The starting design was an 80-residue helical minibinder, modeled against a DUF4359 domain-containing protein from Edaphocola, with three of its helices resting on a largely hydrophobic surface. All structures and binding outcomes here were computed, and none was measured.

Target sequence: MKKWFAFLIIFILTGLTMWLTNPGQDKHEKAVAKAITEALSEEKVRLTEAGSLPPMLKELNEDMLDMMISPLVNQSVTREDYVVYSLTRLKLGAEDHRVGIGLFGKVFIAPQLKTTIKDNIQQYLK

Starting binder: MDIIKIIIKIMKSKVFQKMFRKIMKKIKKSNSAKSFIVLQAFFTKVFEYIKEIEENGGGGKEKELEEELEKIVDILIDLL

Co-folded model of the target and the binder:
Amino acid sequence: MKKWFAFLIIFILTGLTMWLTNPGQDKHEKAVAKAITEALSEEKVRLTEAGSLPPMLKELNEDMLDMMISPLVNQSVTREDYVVYSLTRLKLGAEDHRVGIGLFGKVFIAPQLKTTIKDNIQQYLK
Amino acid sequence: MDIIKIIIKIMKSKVFQKMFRKIMKKIKKSNSAKSFIVLQAFFTKVFEYIKEIEENGGGGKEKELEEELEKIVDILIDLL
């Protein structure tokens, strides 16, 4: 009897905690911006090592890349609220993709987002 | 608006590269504490410039928008 009551209390407290810590729009935006910035930075390193990067673009550090993309990201990110968790949706062109999940105060971005960004960069930079 | 398309357009823009070179040259010479704020303002204005060109379909306003951006960049450089 008391063990079942303890489990019920723990379940309710967990649910309340999830509700109170469900990441907001700002955290979703920052997580996406970080993922895109990292993808851009990684591709910049690759192009630099291959000798393919224009000299001017070598001057763009990670902070500058974040400054450049954050306004764009903030306009393209939508938080989809499910009360105790939330989904990160990112508009890439005409398509709207689920790229992450907000849970317990953190936003987790799918690794496939970086791959998609890098592939698109390579396609556009020919 | 395709975020990746815009990022690539900014990076490929000769206008962006020209203005970024001007600002970075000044930042390297002055080593100003205002460099972060100036860069933030610069990237904001470049984004607005590219967005205006994309929304207007290129029209005859590209040169006018370039000149407006250059004036803003010159003001930002004077702050450094």

Binder helix 1 laid I3, I6 and I7 against target L72, I10 and M11 against target M68, and I4, I8 and K12 around target Y124. From helices 2 and 3, F16, F20 and F43 covered the target's leucines and methionines between M56 and M68. Each trial made one or two swaps in the best design so far, called the parent sequence, and was compared with it.

Trial 1 modeled I8L/Q40I, which appeared to impair binding severely. Binder I8 had rested against target I121 and Y124, and binder Q40 against target M67, but the variant could not be placed reliably on the target. Leucine branches differently from isoleucine, and Q40I removed a polar amide, so either might have spoiled the fit.

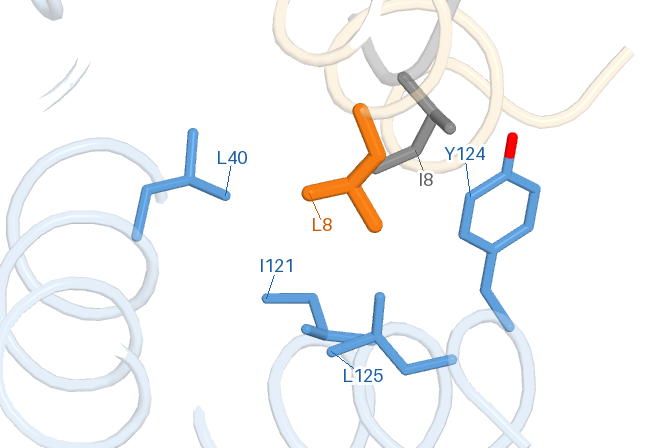
The I8L swap near target L40, I121, Y124 and L125, with the old side chain in gray, the new one in orange and the target residues in blue. These views use one predicted model apiece and draw its polar contacts as dashes; a bond that most other predictions lack is treated as absent in the text.

With F20W applied in trial 2, predicted binding was reduced. On helix 2, the tryptophan still met target M56, L60 and M64 but no longer E59. Binder K12 also lost its packing against target L125, as did binder L39 against target M64, suggesting that the larger ring shifted the binder's seating.

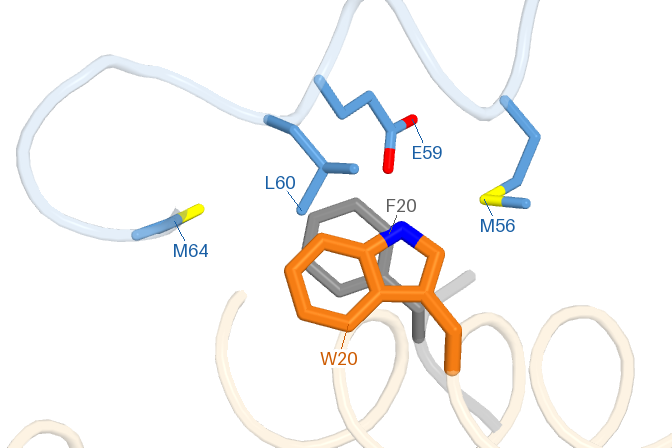
F20W among target M56, E59, L60 and M64.

The takeaway for K51I, in trial 3, was that computed binding held about steady. Neither lysine nor isoleucine at this helix 3 position made a lasting contact with the target, so the added hydrophobic surface apparently had nothing to cover. The swap was not kept.

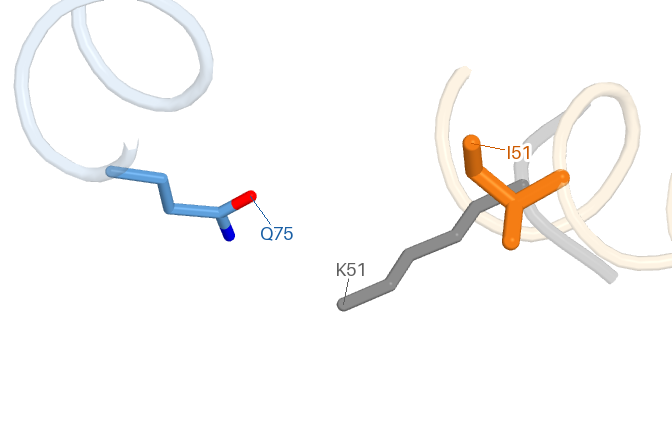
K51I shown with target Q75.

When M1S/F36Y was made in trial 4, predicted affinity climbed, and the pair entered the parent sequence. The binder's first residue had no stable target contact before or after, while Y36 on helix 3 leaned on target M67 as the phenylalanine had. Both swaps added a hydroxyl, which may suit exposed positions, but the contacts did not explain the gain or show which swap supplied it.

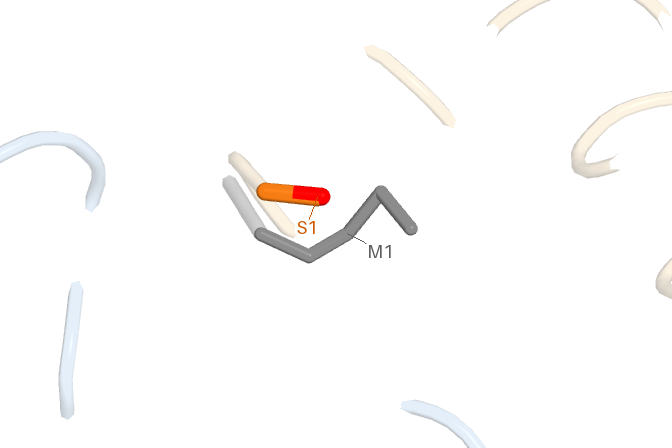
M1S, with no target residue near enough to be drawn.

Trial 5 modeled I8V/F16R, and binding appeared to suffer badly, with no dependable bound arrangement. Valine shortened the side chain that had met target I121 and Y124, while arginine put a charge where binder F16 had lain against target L57 and L60. Burying a charge among leucines is usually costly, though this pair could not separate the two effects.

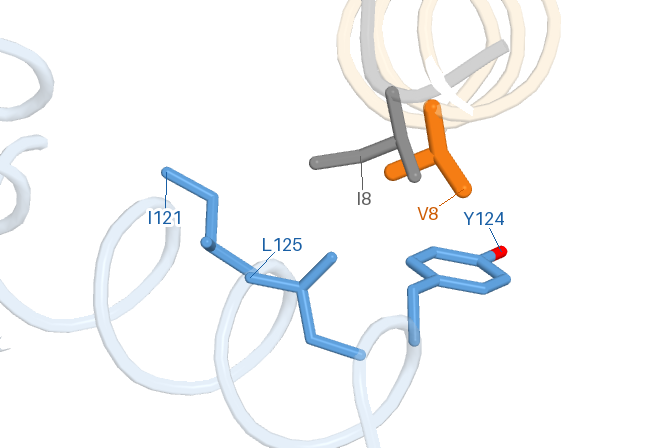
I8V beside target I121, Y124 and L125.

With D2N applied in trial 6, predicted binding was enhanced, and the swap was carried forward. In the loop before helix 1, the aspartate had hydrogen-bonded to target Y124. Asparagine kept that bond and also packed against the tyrosine, perhaps because a neutral amide is easier to bring out of water than a carboxylate. Binder I3 gained target L92, while binder I10 let go of target M68.

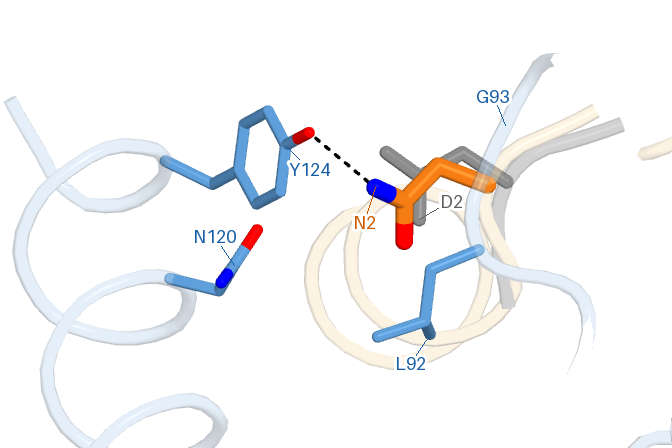
D2N with target L92, G93, N120 and Y124.

For I3N/Q40I in trial 7, the upshot was that modeled binding deteriorated sharply, leaving no trustworthy pose. Binder I3 had nestled among target L72, V73, S76 and L92, a mostly nonpolar site that would probably suit asparagine poorly. Binder Q40 had only grazed target M67. Still, Q40I had now featured in two large losses without being tested alone, so it could not be cleared.

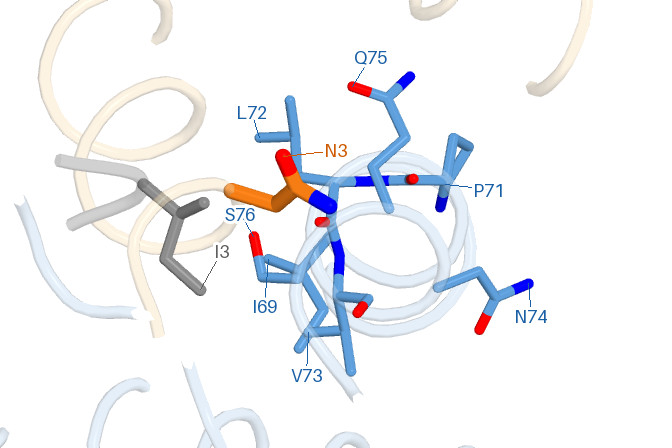
I3N laid onto the earlier design's pose, near target residues including L72, V73 and S76.

When F20W was made again in trial 8, on the updated parent sequence, predicted affinity fell. The ring once more kept target M56, L60 and M64 and lost E59. This time binder F16 came away from target L57 and L60, and binder I3 from target L92. In both backgrounds, extra bulk here seemed to cost contacts elsewhere.

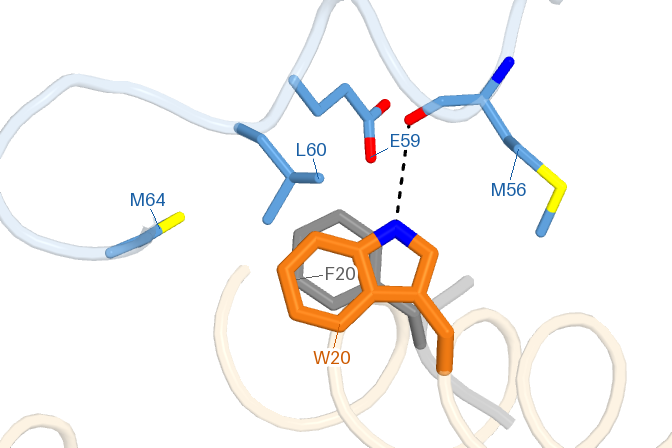
F20W in the updated parent sequence, with target M56, E59, L60 and M64.

What trial 9 modeled was M11Y/K28L, and it appeared to weaken binding greatly. Binder M11 had touched target M68, and K28 on helix 2 had formed a salt bridge with target E59. Tyrosine may have been too large and rigid for the methionine's space, and leucine could not pair with a charge. Without a credible complex, the cause stayed open.

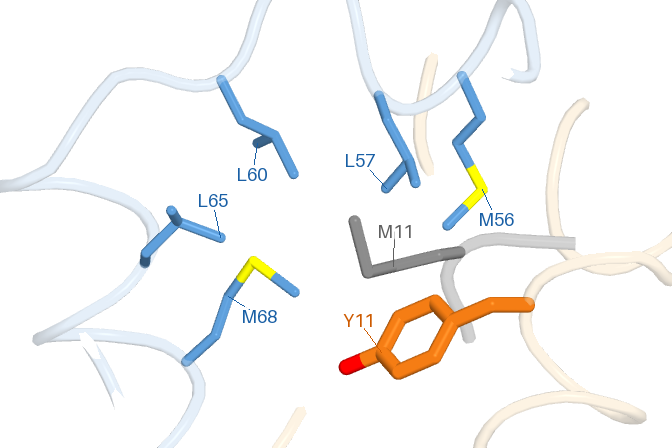
M11Y amid target M56, L57, L60, L65 and M68.

With F43R applied in trial 10, expected binding was drastically reduced, and the binder found no convincing position. From helix 3, the phenylalanine had fitted among target L60, M64, M67 and M68. This swap came alone, so the loss belonged to it, most likely because those nonpolar side chains offered nothing to offset a buried charge.

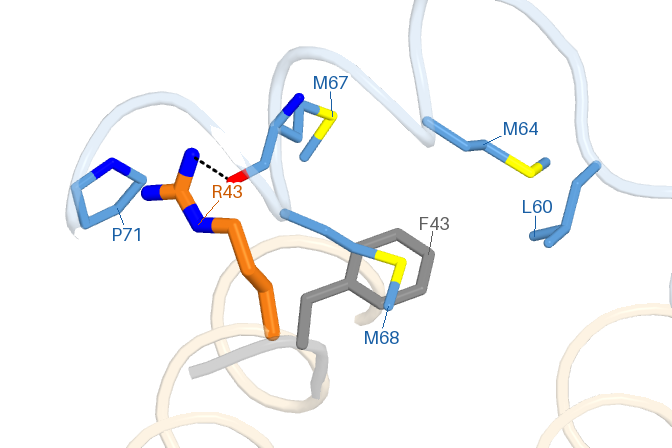
F43R with target L60, M64, M67, M68 and P71.

The takeaway for F16P, in trial 11, was that predicted binding deteriorated. The ring had covered target L57 and L60, whereas proline merely brushed target M56 and may also have strained helix 2. Binder M11 moved from target M68 to L57, and binder I4 lost target I121. Binder R21 traded its contact with target M56 for a salt bridge to E59, which evidently did not compensate.

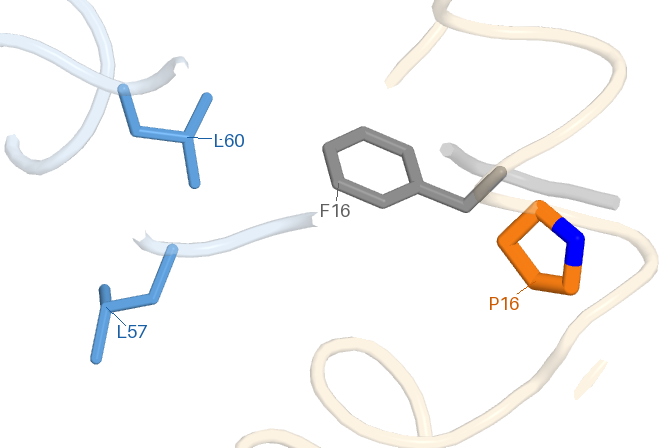
F16P next to target L57 and L60.

Where M11N/L39N was made, in trial 12, computed affinity dropped steeply and no reliable binding mode emerged. Binder M11 had lain against target M68, and L39 on helix 3 against target M64 and M67. Short polar amides were probably poor partners for these methionines, although neither swap's share could be determined.

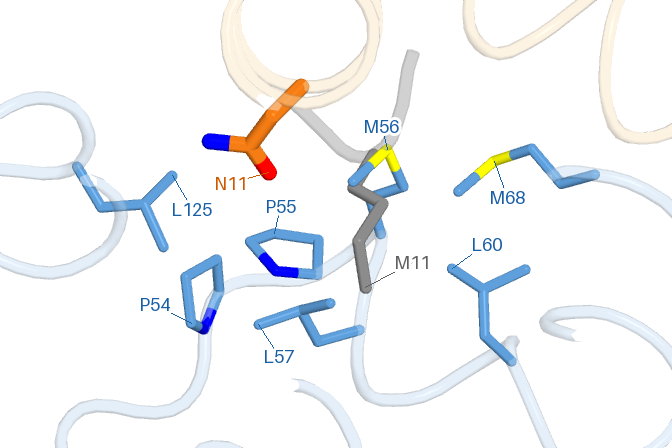
M11N near target residues including M56, L57, L60 and M68.

Trial 13 modeled M11I/K14P, which appeared to enhance binding, and both swaps joined the parent sequence. Binder position 11 left target M68 for M56, L57 and L60, while binder I10 regained target M68 and binder K12 added a hydrogen bond to the backbone of target L125. Binder F16 shifted from target L57 to M56, and binder I7 and I8 lost target L40 and I121, respectively. Position 14 made no consistent target contact in either form. Isoleucine may have fitted the nonpolar patch better, and proline may have favored the start of helix 2, but neither was tested separately.

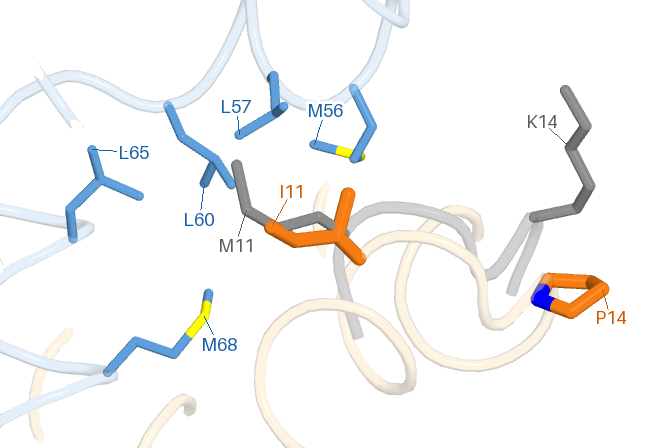
M11I/K14P with target M56, L57, L60, L65 and M68.

With I8V applied alone in trial 14, predicted binding was roughly maintained, and the parent sequence kept I8. Valine reached target Y124 and L125 just as isoleucine had. Binder K51 gained a hydrogen bond to target Q75, while binder I11 lost target L60. This tolerance pointed toward F16R as the main problem in trial 5, though the background had since changed.

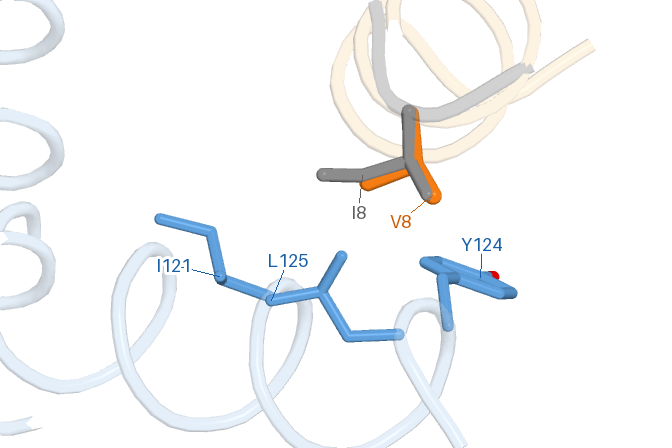
I8V as a single swap, beside target I121, Y124 and L125.

For I7Y/F43L in trial 15, the message was that modeled binding deteriorated heavily, with no well-defined placement. Binder I7 had sat against target I69 and L72, and binder F43 among target L60, M64, M67 and M68. Tyrosine could have crowded the first site, while leucine, though hydrophobic, could have underfilled the second.

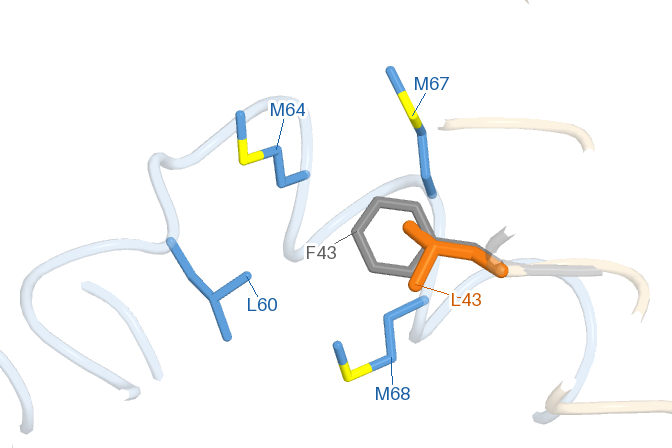
F43L laid onto the earlier design's pose, with target L60, M64, M67 and M68.

When E62K was made in trial 16, predicted affinity was essentially preserved, and the swap was left out. This helix 4 position did not engage the target with either charge, which probably explained the indifference. Binder F47 picked up target P71 without evident benefit.

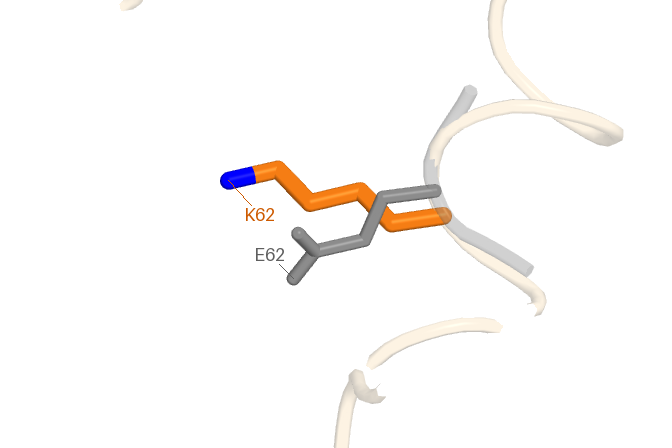
E62K, with no target residue close enough to show.

Trial 17 modeled I7Y/K12T, and the pair appeared to impair binding. Binder Y7 kept target L72, lost I69, and both packed against target M68 and hydrogen-bonded to its backbone. Binder K12 had hydrogen-bonded to the backbone of target Y124 and L125, but the shorter threonine only skimmed those residues and target L57. Despite some new contacts elsewhere, binder I4 lost target I117, I121 and Y124, suggesting that helix 1 had shifted. Since a pose survived with Y7 here, F43L may have contributed to the larger loss in trial 15.

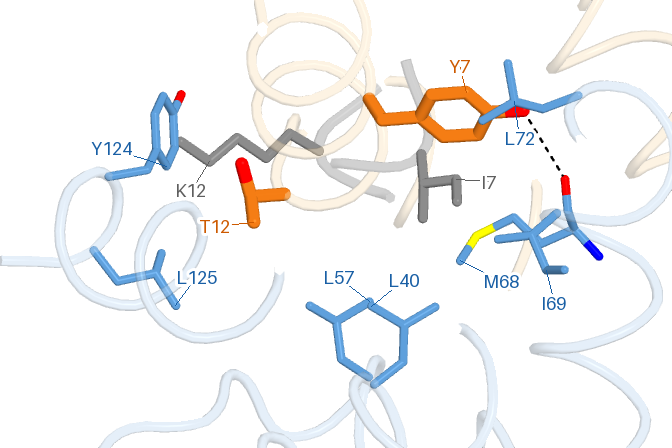
I7Y/K12T with target L40, L57, M68, I69, L72, Y124 and L125.

With I4V/I11S applied in trial 18, predicted binding was greatly reduced. Binder V4 retained target I117, N120, I121 and Y124. Binder S11, however, met target P54 and L57 and gave up M56 and L60, and binder K12 lost its hydrogen bond to the backbone of target Y124. The small, polar serine was therefore the likelier cause, though it was not isolated.

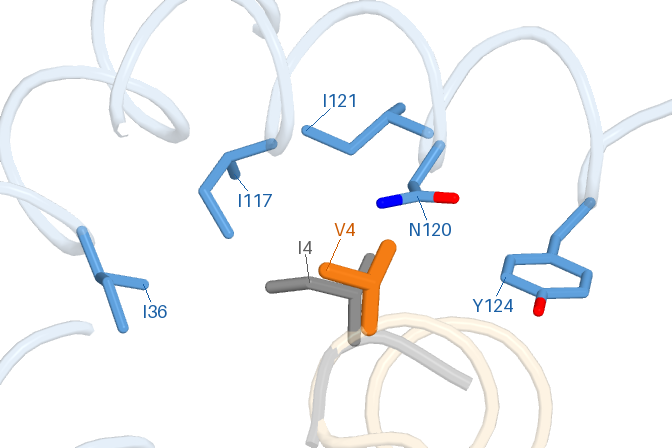
I4V among target I36, I117, N120, I121 and Y124.

The best design overall came from trial 13. It carried M1S/D2N/M11I/K14P/F36Y, had a confidently modeled interface, and was predicted to bind far better than the starting design.

Final binder: SNIIKIIIKIIKSPVFQKMFRKIMKKIKKSNSAKSYIVLQAFFTKVFEYIKEIEENGGGGKEKELEEELEKIVDILIDLL

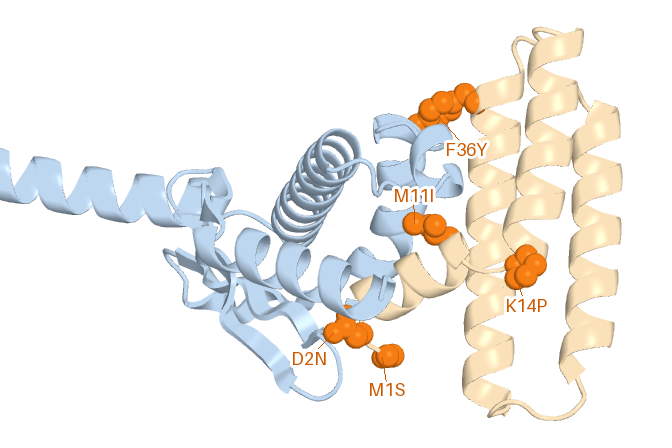
The whole final complex, with the target in pale blue, the binder in pale orange and the side chains that differ from the start as orange spheres.

Overall, the predictions favored a binder that matched this target's methionines and leucines with nonpolar side chains of suitable size. On helix 1, that meant aliphatic residues: I3 and I7 against target L72, I4 and I8 around target Y124, and I11 against target M56, L57 and L60, with valine tolerated at binder position 8. On helices 2 and 3, it meant phenylalanines at 16, 20 and 43, each supported by a single swap. At the edge, the preferred design had a neutral N2 beside target Y124 and a long K12 reaching the target's terminal backbone. Binder S1 with Y36, and I11 with P14, earned their places only as pairs.

The predictions disfavored arginine at binder position 43, tryptophan at 20 and proline at 16, along with pairs that put polar residues at 3, 11 or 39, tyrosine at 7, arginine at 16 or isoleucine at 40. Swaps at 51 and 62, outside the main contact surface, made little difference to expected binding.